Biochemist: This site mixes greasy side chains with charged ones and a stretch of loop, so a binder has to cover nonpolar surface without stranding polar groups away from water. The target is a post-transcriptional regulator from Bacillota, and the binder is a nanobody.

Target: MTKEEIWEMTLPRYLRNDIEAYVKGVEENSSLLDCLWGEVYGSINSALYSYVISDEQARFLRKKYLGINLEDDEHVD

Starting nanobody: QLQLVESGGGLVQAGGSMRLSCAASRNLSGILPGWHRQAPGKQRELVAKIIGEIIYYADSVKGRFTISRDNTKNTVYLQMNSLKVEDTAVYYCAARDPARSQDYWGQGTQVTVSS

This is the structural model for those sequences.
Amino acid sequence: MTKEEIWEMTLPRYLRNDIEAYVKGVEENSSLLDCLWGEVYGSINSALYSYVISDEQARFLRKKYLGINLEDDEHVD
Amino acid sequence: QLQLVESGGGLVQAGGSMRLSCAASRNLSGILPGWHRQAPGKQRELVAKIIGEIIYYADSVKGRFTISRDNTKNTVYLQMNSLKVEDTAVYYCAARDPARSQDYWGQGTQVTVSS
């Protein structure tokens, strides 16, 4: 288990629950995947704006679970 | 609008290996790519998905196929090893944009495994 995976075990329950439902949805090819994806996105934002996680930690979660690569691929200016 | 172009298909003997490529017309940030296949007379089935670090494989290909991506080239790969005749199908690159509720499909590439 990496340091990041250990830290993830300490995330707020609402965020962990959304991540778990999303990962299960991917594994099952769920028809609700768009909603599950969006709930993770929203819960990451909630944790960020309530100061539970940092900007760097939010970017990590977005990259790992949602495939969003802002710092590498979207840095155009 | 996202365009997907598969390449790398062809004829291979059972037990052989083949790598498929899917070139995307733009970067895949926030896009959920994967590979599907359709054998003659069968329904199209999901083979593999890669979303960030989350990878899914169908049971029929676990341990034999590896999905990967190169974000600098906007390309998704499917490495197929230990190929079997039952892997014969048209392989499709597909991607889901969950923010726009859009699916995108390539035209497909034929993979034929001979015994």

Structural biologist: Every structure and every change in binding here comes from computation, not measurement. Residues are numbered sequentially along each chain, without an antibody scheme. Each step is compared with the template, the best design so far.

Biochemist: What's the binding verdict on R96H, in CDR3?

Structural biologist: No real change is predicted, so the template stays. The binder's Arg96 forms a salt bridge with the target's Asp34, while histidine hydrogen-bonds to that aspartate and rests against it. One polar partner apparently stands in for the other.

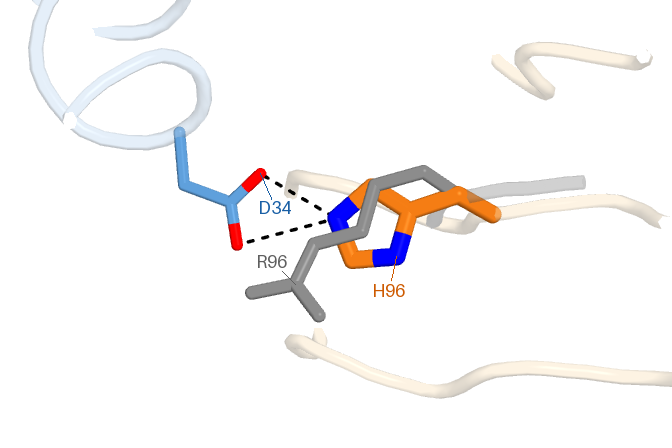
R96H beside the target's Asp34, with the old side chain gray, the new one orange and the target residue blue. Dashes in these pictures mark polar contacts in a single prediction; the text follows the consensus of the predictions, so the two can differ.

Biochemist: Is P98M, also in CDR3, bad news for binding?

Structural biologist: No, predicted binding rises, and Met98 enters the template. Proline lies against the target's Asp34 and Trp37, whereas methionine covers its Leu33 and Trp37. A flexible, nonpolar chain plausibly suits that greasy pair. Elsewhere, the binder's Ala99 replaces its Leu32 against Trp37, and its Ile54 gains the target's Tyr22.

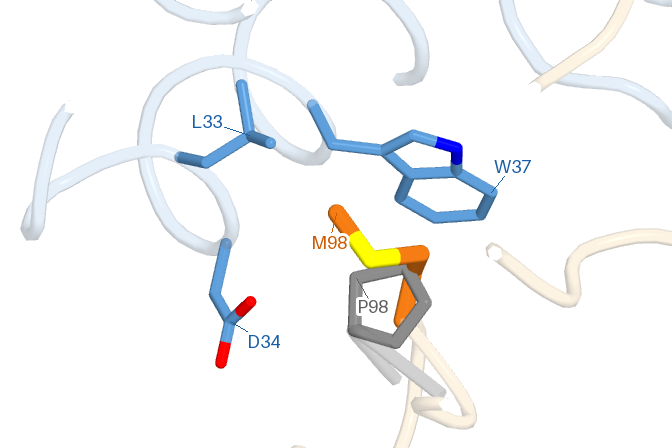
P98M with the target's Leu33, Asp34 and Trp37.

Biochemist: Would you expect E53N, in CDR2, to bind less well than the template?

Structural biologist: Yes, far weaker binding is expected. The binder's Glu53 lies against the target's Lys64, and their backbones share a hydrogen bond. The asparagine variant cannot be placed reliably, so its contacts are unknown. Losing a negative charge beside the lysine is a possible cause.

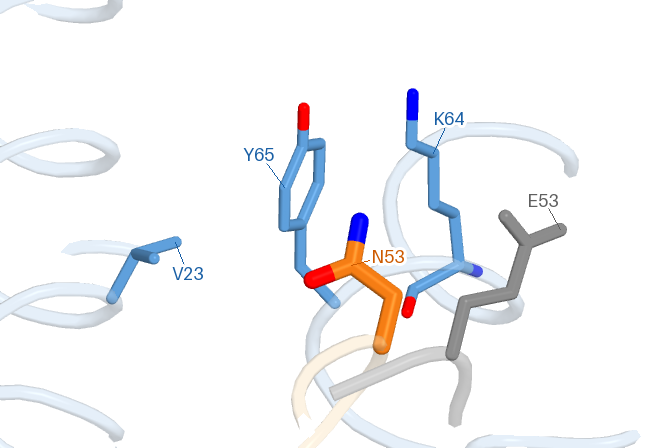
E53N laid onto the template's pose, with the target's Val23, Lys64 and Tyr65.

Biochemist: Is G30F, in CDR1, likely to make the binder stickier?

Structural biologist: No, it is predicted to be less sticky. The binder's Gly30 makes a backbone hydrogen bond with the target's Gly67. Phenylalanine gives that up to touch the target's Trp37, Tyr41, Ile68 and Val76, and the binder's Met98 and Ala99 lose the target's Leu33 and Trp37, respectively. The ring seems to disturb more than it adds.

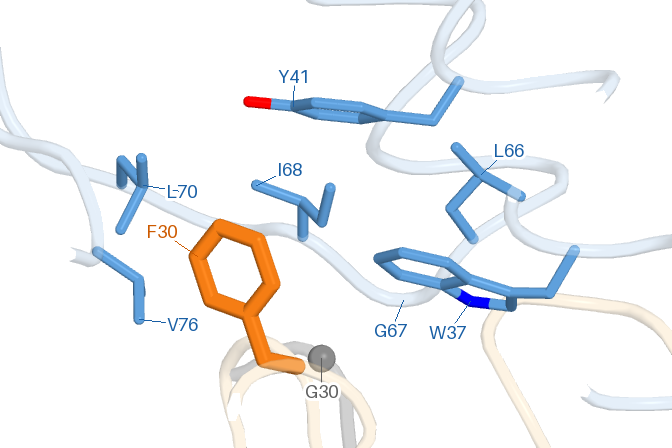
G30F with target residues including Trp37, Tyr41, Gly67, Ile68 and Val76.

Biochemist: Could Y56T, in CDR2, boost binding?

Structural biologist: Yes, a boost is predicted, and Thr56 joins the template. Tyrosine leans on the target's Glu27 and Asn29, while threonine only grazes its Val26 and Glu27. However, the binder's Lys49 now lies against Val26 and hydrogen-bonds to its backbone. I infer that the smaller residue lets a neighbor settle in.

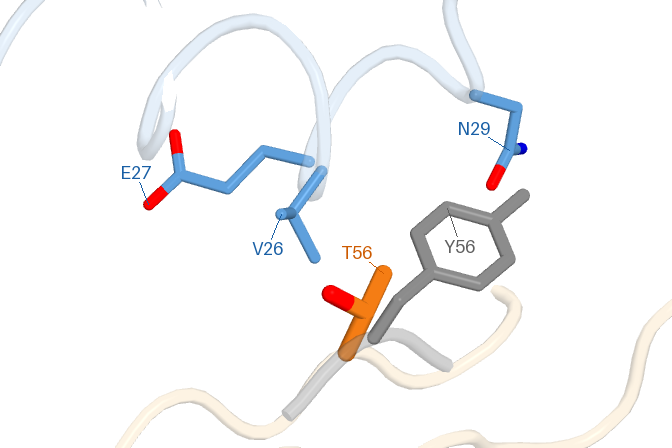
Y56T with the target's Val26, Glu27 and Asn29.

Biochemist: What's the verdict on I51F, in CDR2?

Structural biologist: Unfavorable, with much weaker predicted binding. The binder's Ile51 sits against the target's Leu66. Phenylalanine meets the target's Val26 and Leu33 instead, the pose shifts, and the binder's Lys49 loses its hydrogen bonds to the target's Val26 and Asn29. The ring is probably too bulky for the original fit.

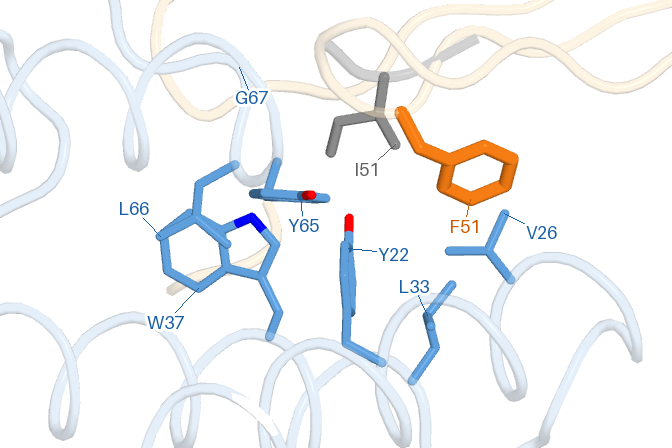
I51F with target residues including Val26, Leu33 and Leu66.

Biochemist: Is S29N, in CDR1, bad news?

Structural biologist: No, the prediction is neutral, and the template keeps Ser29. Both serine and asparagine hydrogen-bond to the backbone of the target's Asn69. Asparagine also bonds to that residue's side chain and touches the target's Ile68, but those extra contacts bring no evident gain.

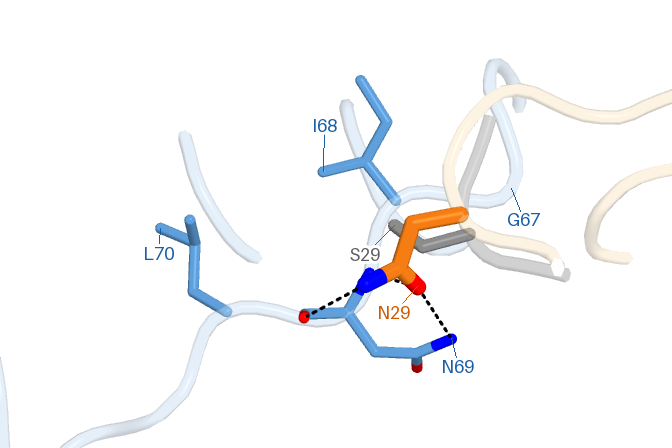
S29N with the target's Gly67, Ile68, Asn69 and Leu70.

Biochemist: Would you anticipate weaker binding from E53D, in CDR2?

Structural biologist: No, comparable binding is predicted, and Glu53 stays. Aspartate keeps both the backbone hydrogen bond and the packing with the target's Lys64. Since similarly sized asparagine fares so badly, negative charge seems to matter more here than length.

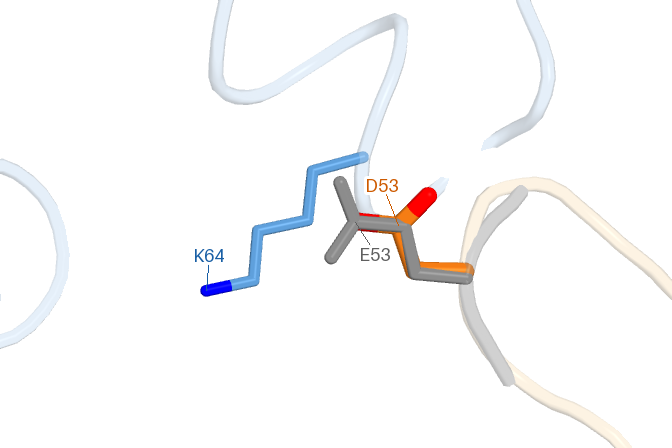
E53D with the target's Lys64.

Biochemist: Is G52S, next door, likely to tighten the binder's hold?

Structural biologist: No, the modelled hold is far weaker. The binder's Gly52 only brushes the target's Lys63, Lys64 and Gly67. Serine hydrogen-bonds to the backbones of both lysines, but the binder's Glu53 loses its backbone bond and packing with Lys64. The new bonds appear to displace a more valuable arrangement.

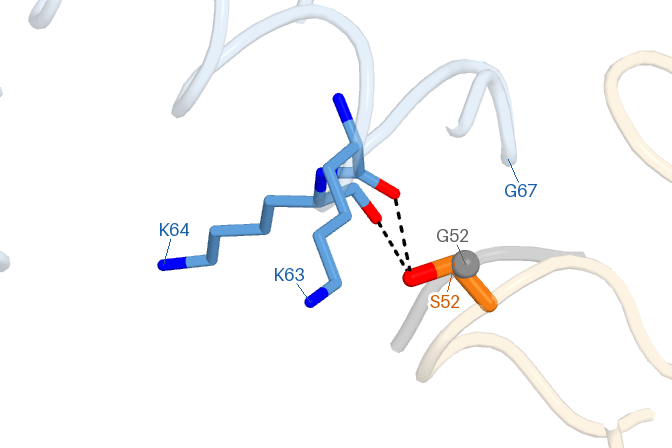
G52S with the target's Lys63, Lys64 and Gly67.

Biochemist: Could M98Q, in CDR3, strengthen binding?

Structural biologist: No, it sharply reduces predicted binding. Glutamine still touches the target's Trp37 and adds a hydrogen bond to its Asp34, but loses methionine's contact with the target's Leu33. The binder's Ala99 also leaves Trp37. A polar amide seems a poor replacement for nonpolar cover, even at similar length.

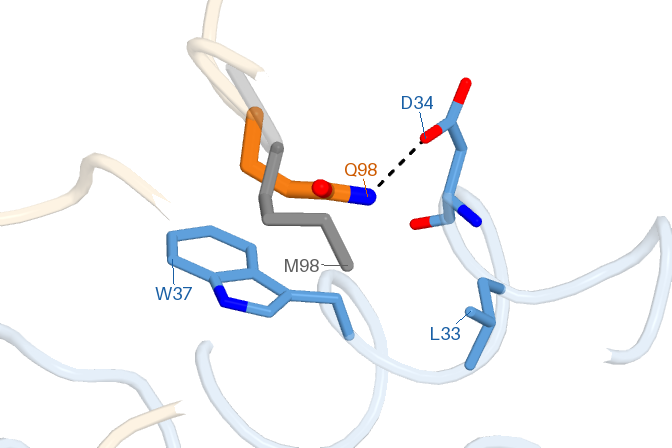
M98Q with the target's Leu33, Asp34 and Trp37.

Biochemist: How does binding fare with E53R, in CDR2?

Structural biologist: It is predicted to be far weaker. Glutamate nestles against the target's Lys64, but the arginine variant yields no trustworthy pose to inspect. Repulsion between positive charges would fit the pattern, since aspartate is tolerated here and neutral asparagine is not.

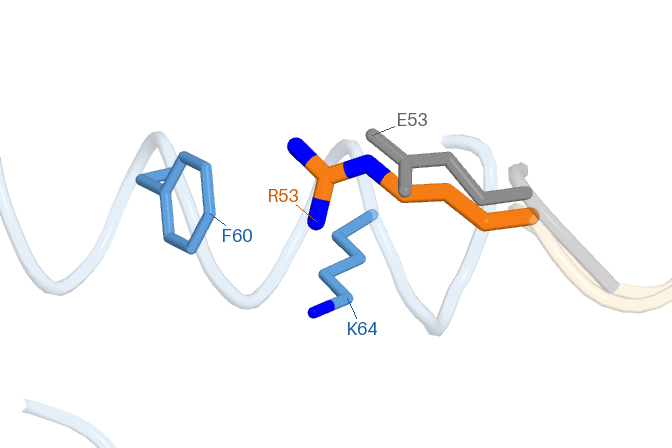
E53R laid onto the template's pose, with the target's Phe60 and Lys64.

Biochemist: Does I54T, in CDR2, spell trouble for binding?

Structural biologist: Yes, predicted binding suffers greatly. The binder's Ile54 fits against the target's Tyr22, Val26 and Tyr65, while threonine makes no lasting contact. The binder's Lys49 and Ile51 also lose the target's Val26 and Leu66, respectively. Threonine is probably too small and polar for this hydrophobic patch.

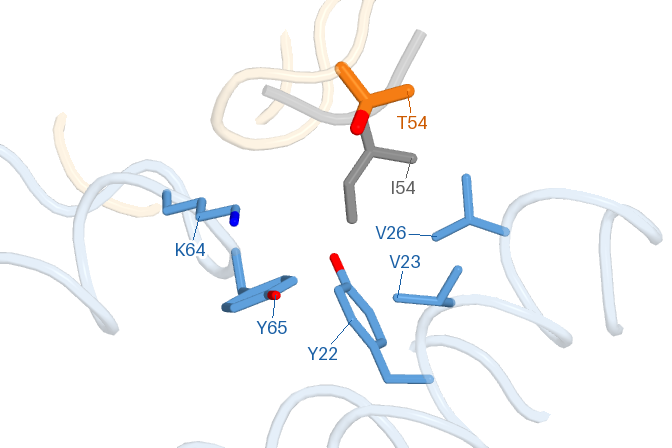
I54T with the target's Tyr22, Val23, Val26, Lys64 and Tyr65.

Biochemist: Would you expect I54D to bind less well than the template?

Structural biologist: Yes, much weaker binding is expected. No dependable pose emerges, so I can only reason from isoleucine's contacts. Putting a carboxylate against the target's Tyr22, Val26 and Tyr65 would presumably strip water from a charge with little in return.

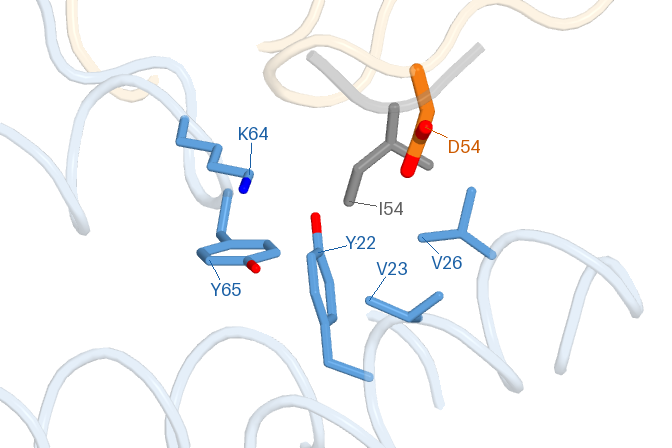
I54D laid onto the template's pose, with target residues including Tyr22, Val26 and Tyr65.

Biochemist: Is G52Q, in the same loop, likely to make the binder stickier?

Structural biologist: No, far less sticky, by prediction. Glycine sits lightly beside the target's Lys63, Lys64 and Gly67, and with glutamine the binder's placement is uncertain. Together with the serine result, that suggests there is little room for a side chain.

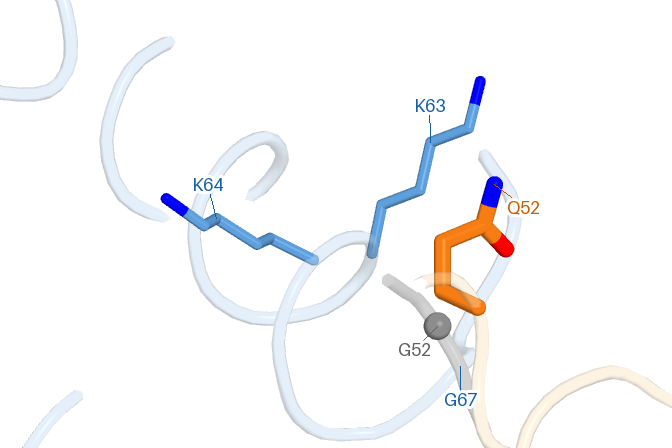
G52Q laid onto the template's pose, with the target's Lys63, Lys64 and Gly67.

Biochemist: Could I54F boost binding?

Structural biologist: No, computed binding drops steeply. Phenylalanine keeps the target's Tyr65 and reaches its Val23, but loses its Tyr22 and Val26. As with threonine, the binder's Lys49 comes off Val26 and its Ile51 leaves the target's Leu66. This patch seems to need isoleucine's shape as well as its greasiness.

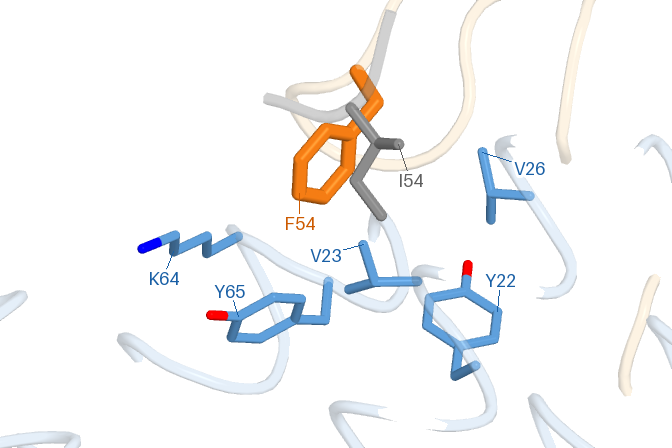
I54F with the target's Tyr22, Val23, Val26, Lys64 and Tyr65.

Biochemist: What's the binding verdict on S29P, in CDR1?

Structural biologist: The prediction is strongly unfavorable. Proline touches the target's Ile68 but lacks serine's hydrogen bond to the backbone of the target's Asn69. The tolerated asparagine keeps that bond, so its loss may be the cause, perhaps along with proline's constraint on the loop.

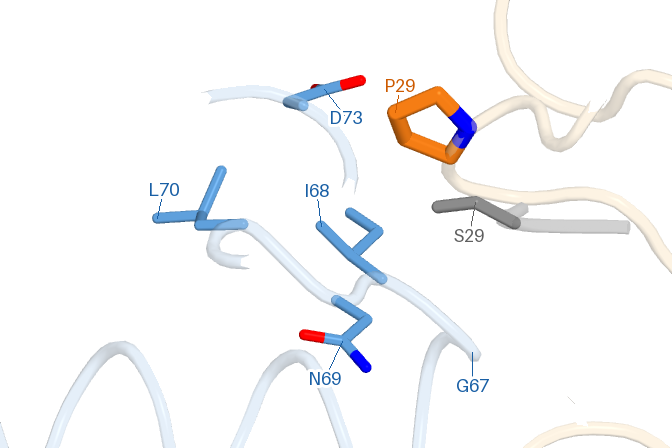
S29P with target residues including Ile68 and Asn69.

Biochemist: Is G52D, in CDR2, bad news for binding?

Structural biologist: Yes, predicted binding falls a long way, and there is no reliable pose to explain it. Aspartate might look attractive near the target's Lys63 and Lys64, which glycine skims. Yet it fares poorly like serine and glutamine, suggesting a need for glycine's small size or backbone freedom.

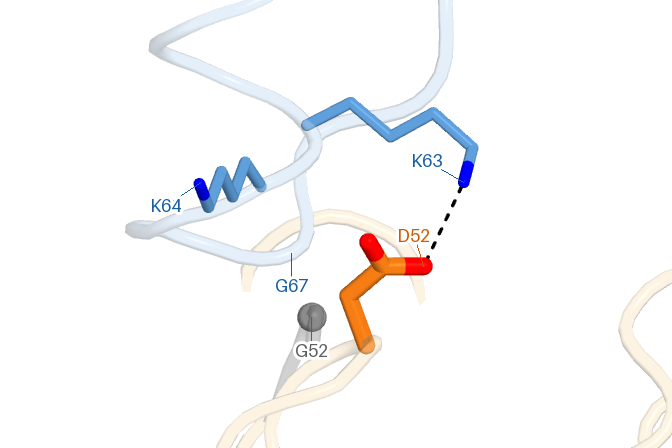
G52D laid onto the template's pose, with the target's Lys63, Lys64 and Gly67.

Biochemist: Would you anticipate weaker binding from P33L, in CDR1?

Structural biologist: No, better binding is predicted, and the substitution enters the template. Neither proline nor leucine at this binder position touches the target consistently, so the contacts don't explain the gain. An effect on the loop's shape is only a guess.

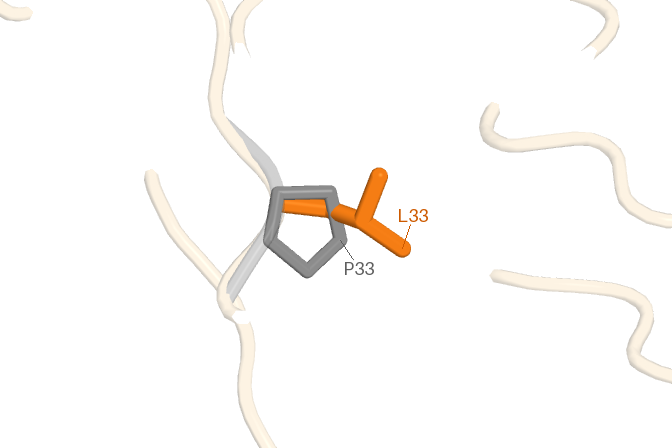
P33L, with no target residue close enough to be drawn.

Biochemist: Which design comes out best overall?

Structural biologist: The one carrying P33L, Y56T and P98M. It is predicted to bind far better than the starting nanobody, and its interface is modelled with confidence.

Its sequence is: QLQLVESGGGLVQAGGSMRLSCAASRNLSGILLGWHRQAPGKQRELVAKIIGEIITYADSVKGRFTISRDNTKNTVYLQMNSLKVEDTAVYYCAARDMARSQDYWGQGTQVTVSS

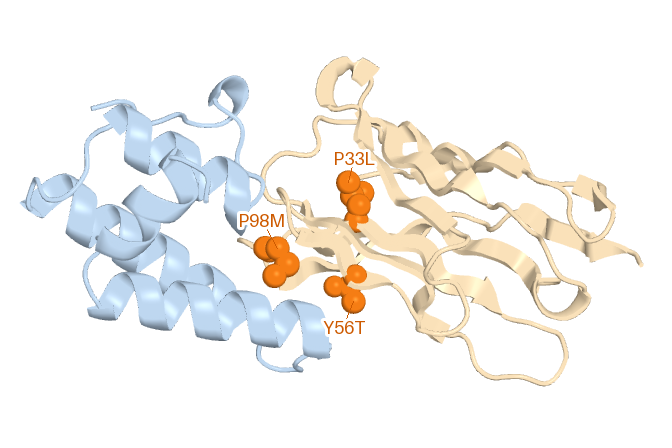
The whole final complex, with the target pale blue, the binder pale orange and the side chains that differ from the start as orange spheres.

Biochemist: So what does this target want from a binder?

Structural biologist: The predictions favor well-fitted nonpolar side chains: the binder's Ile54 against the target's Tyr22, Val26 and Tyr65, its Ile51 against the target's Leu66, and its Met98 across the target's Leu33 and Trp37.

Around those, they favor an acidic residue at binder position 53 beside the target's Lys64, serine or asparagine at 29 for the target's Asn69 backbone, and arginine or histidine at 96 for the target's Asp34. In the binder, they also prefer glycine at 30 and 52, leucine at 33, and a small threonine at 56, which seems to let Lys49 reach the target's Val26.

They disfavor phenylalanine at binder positions 30, 51 and 54, polar residues at 54 and 98, proline at 29, a side chain at 52, and loss of the negative charge at 53. In these models, a new contact seldom pays when it dislodges the ones already there.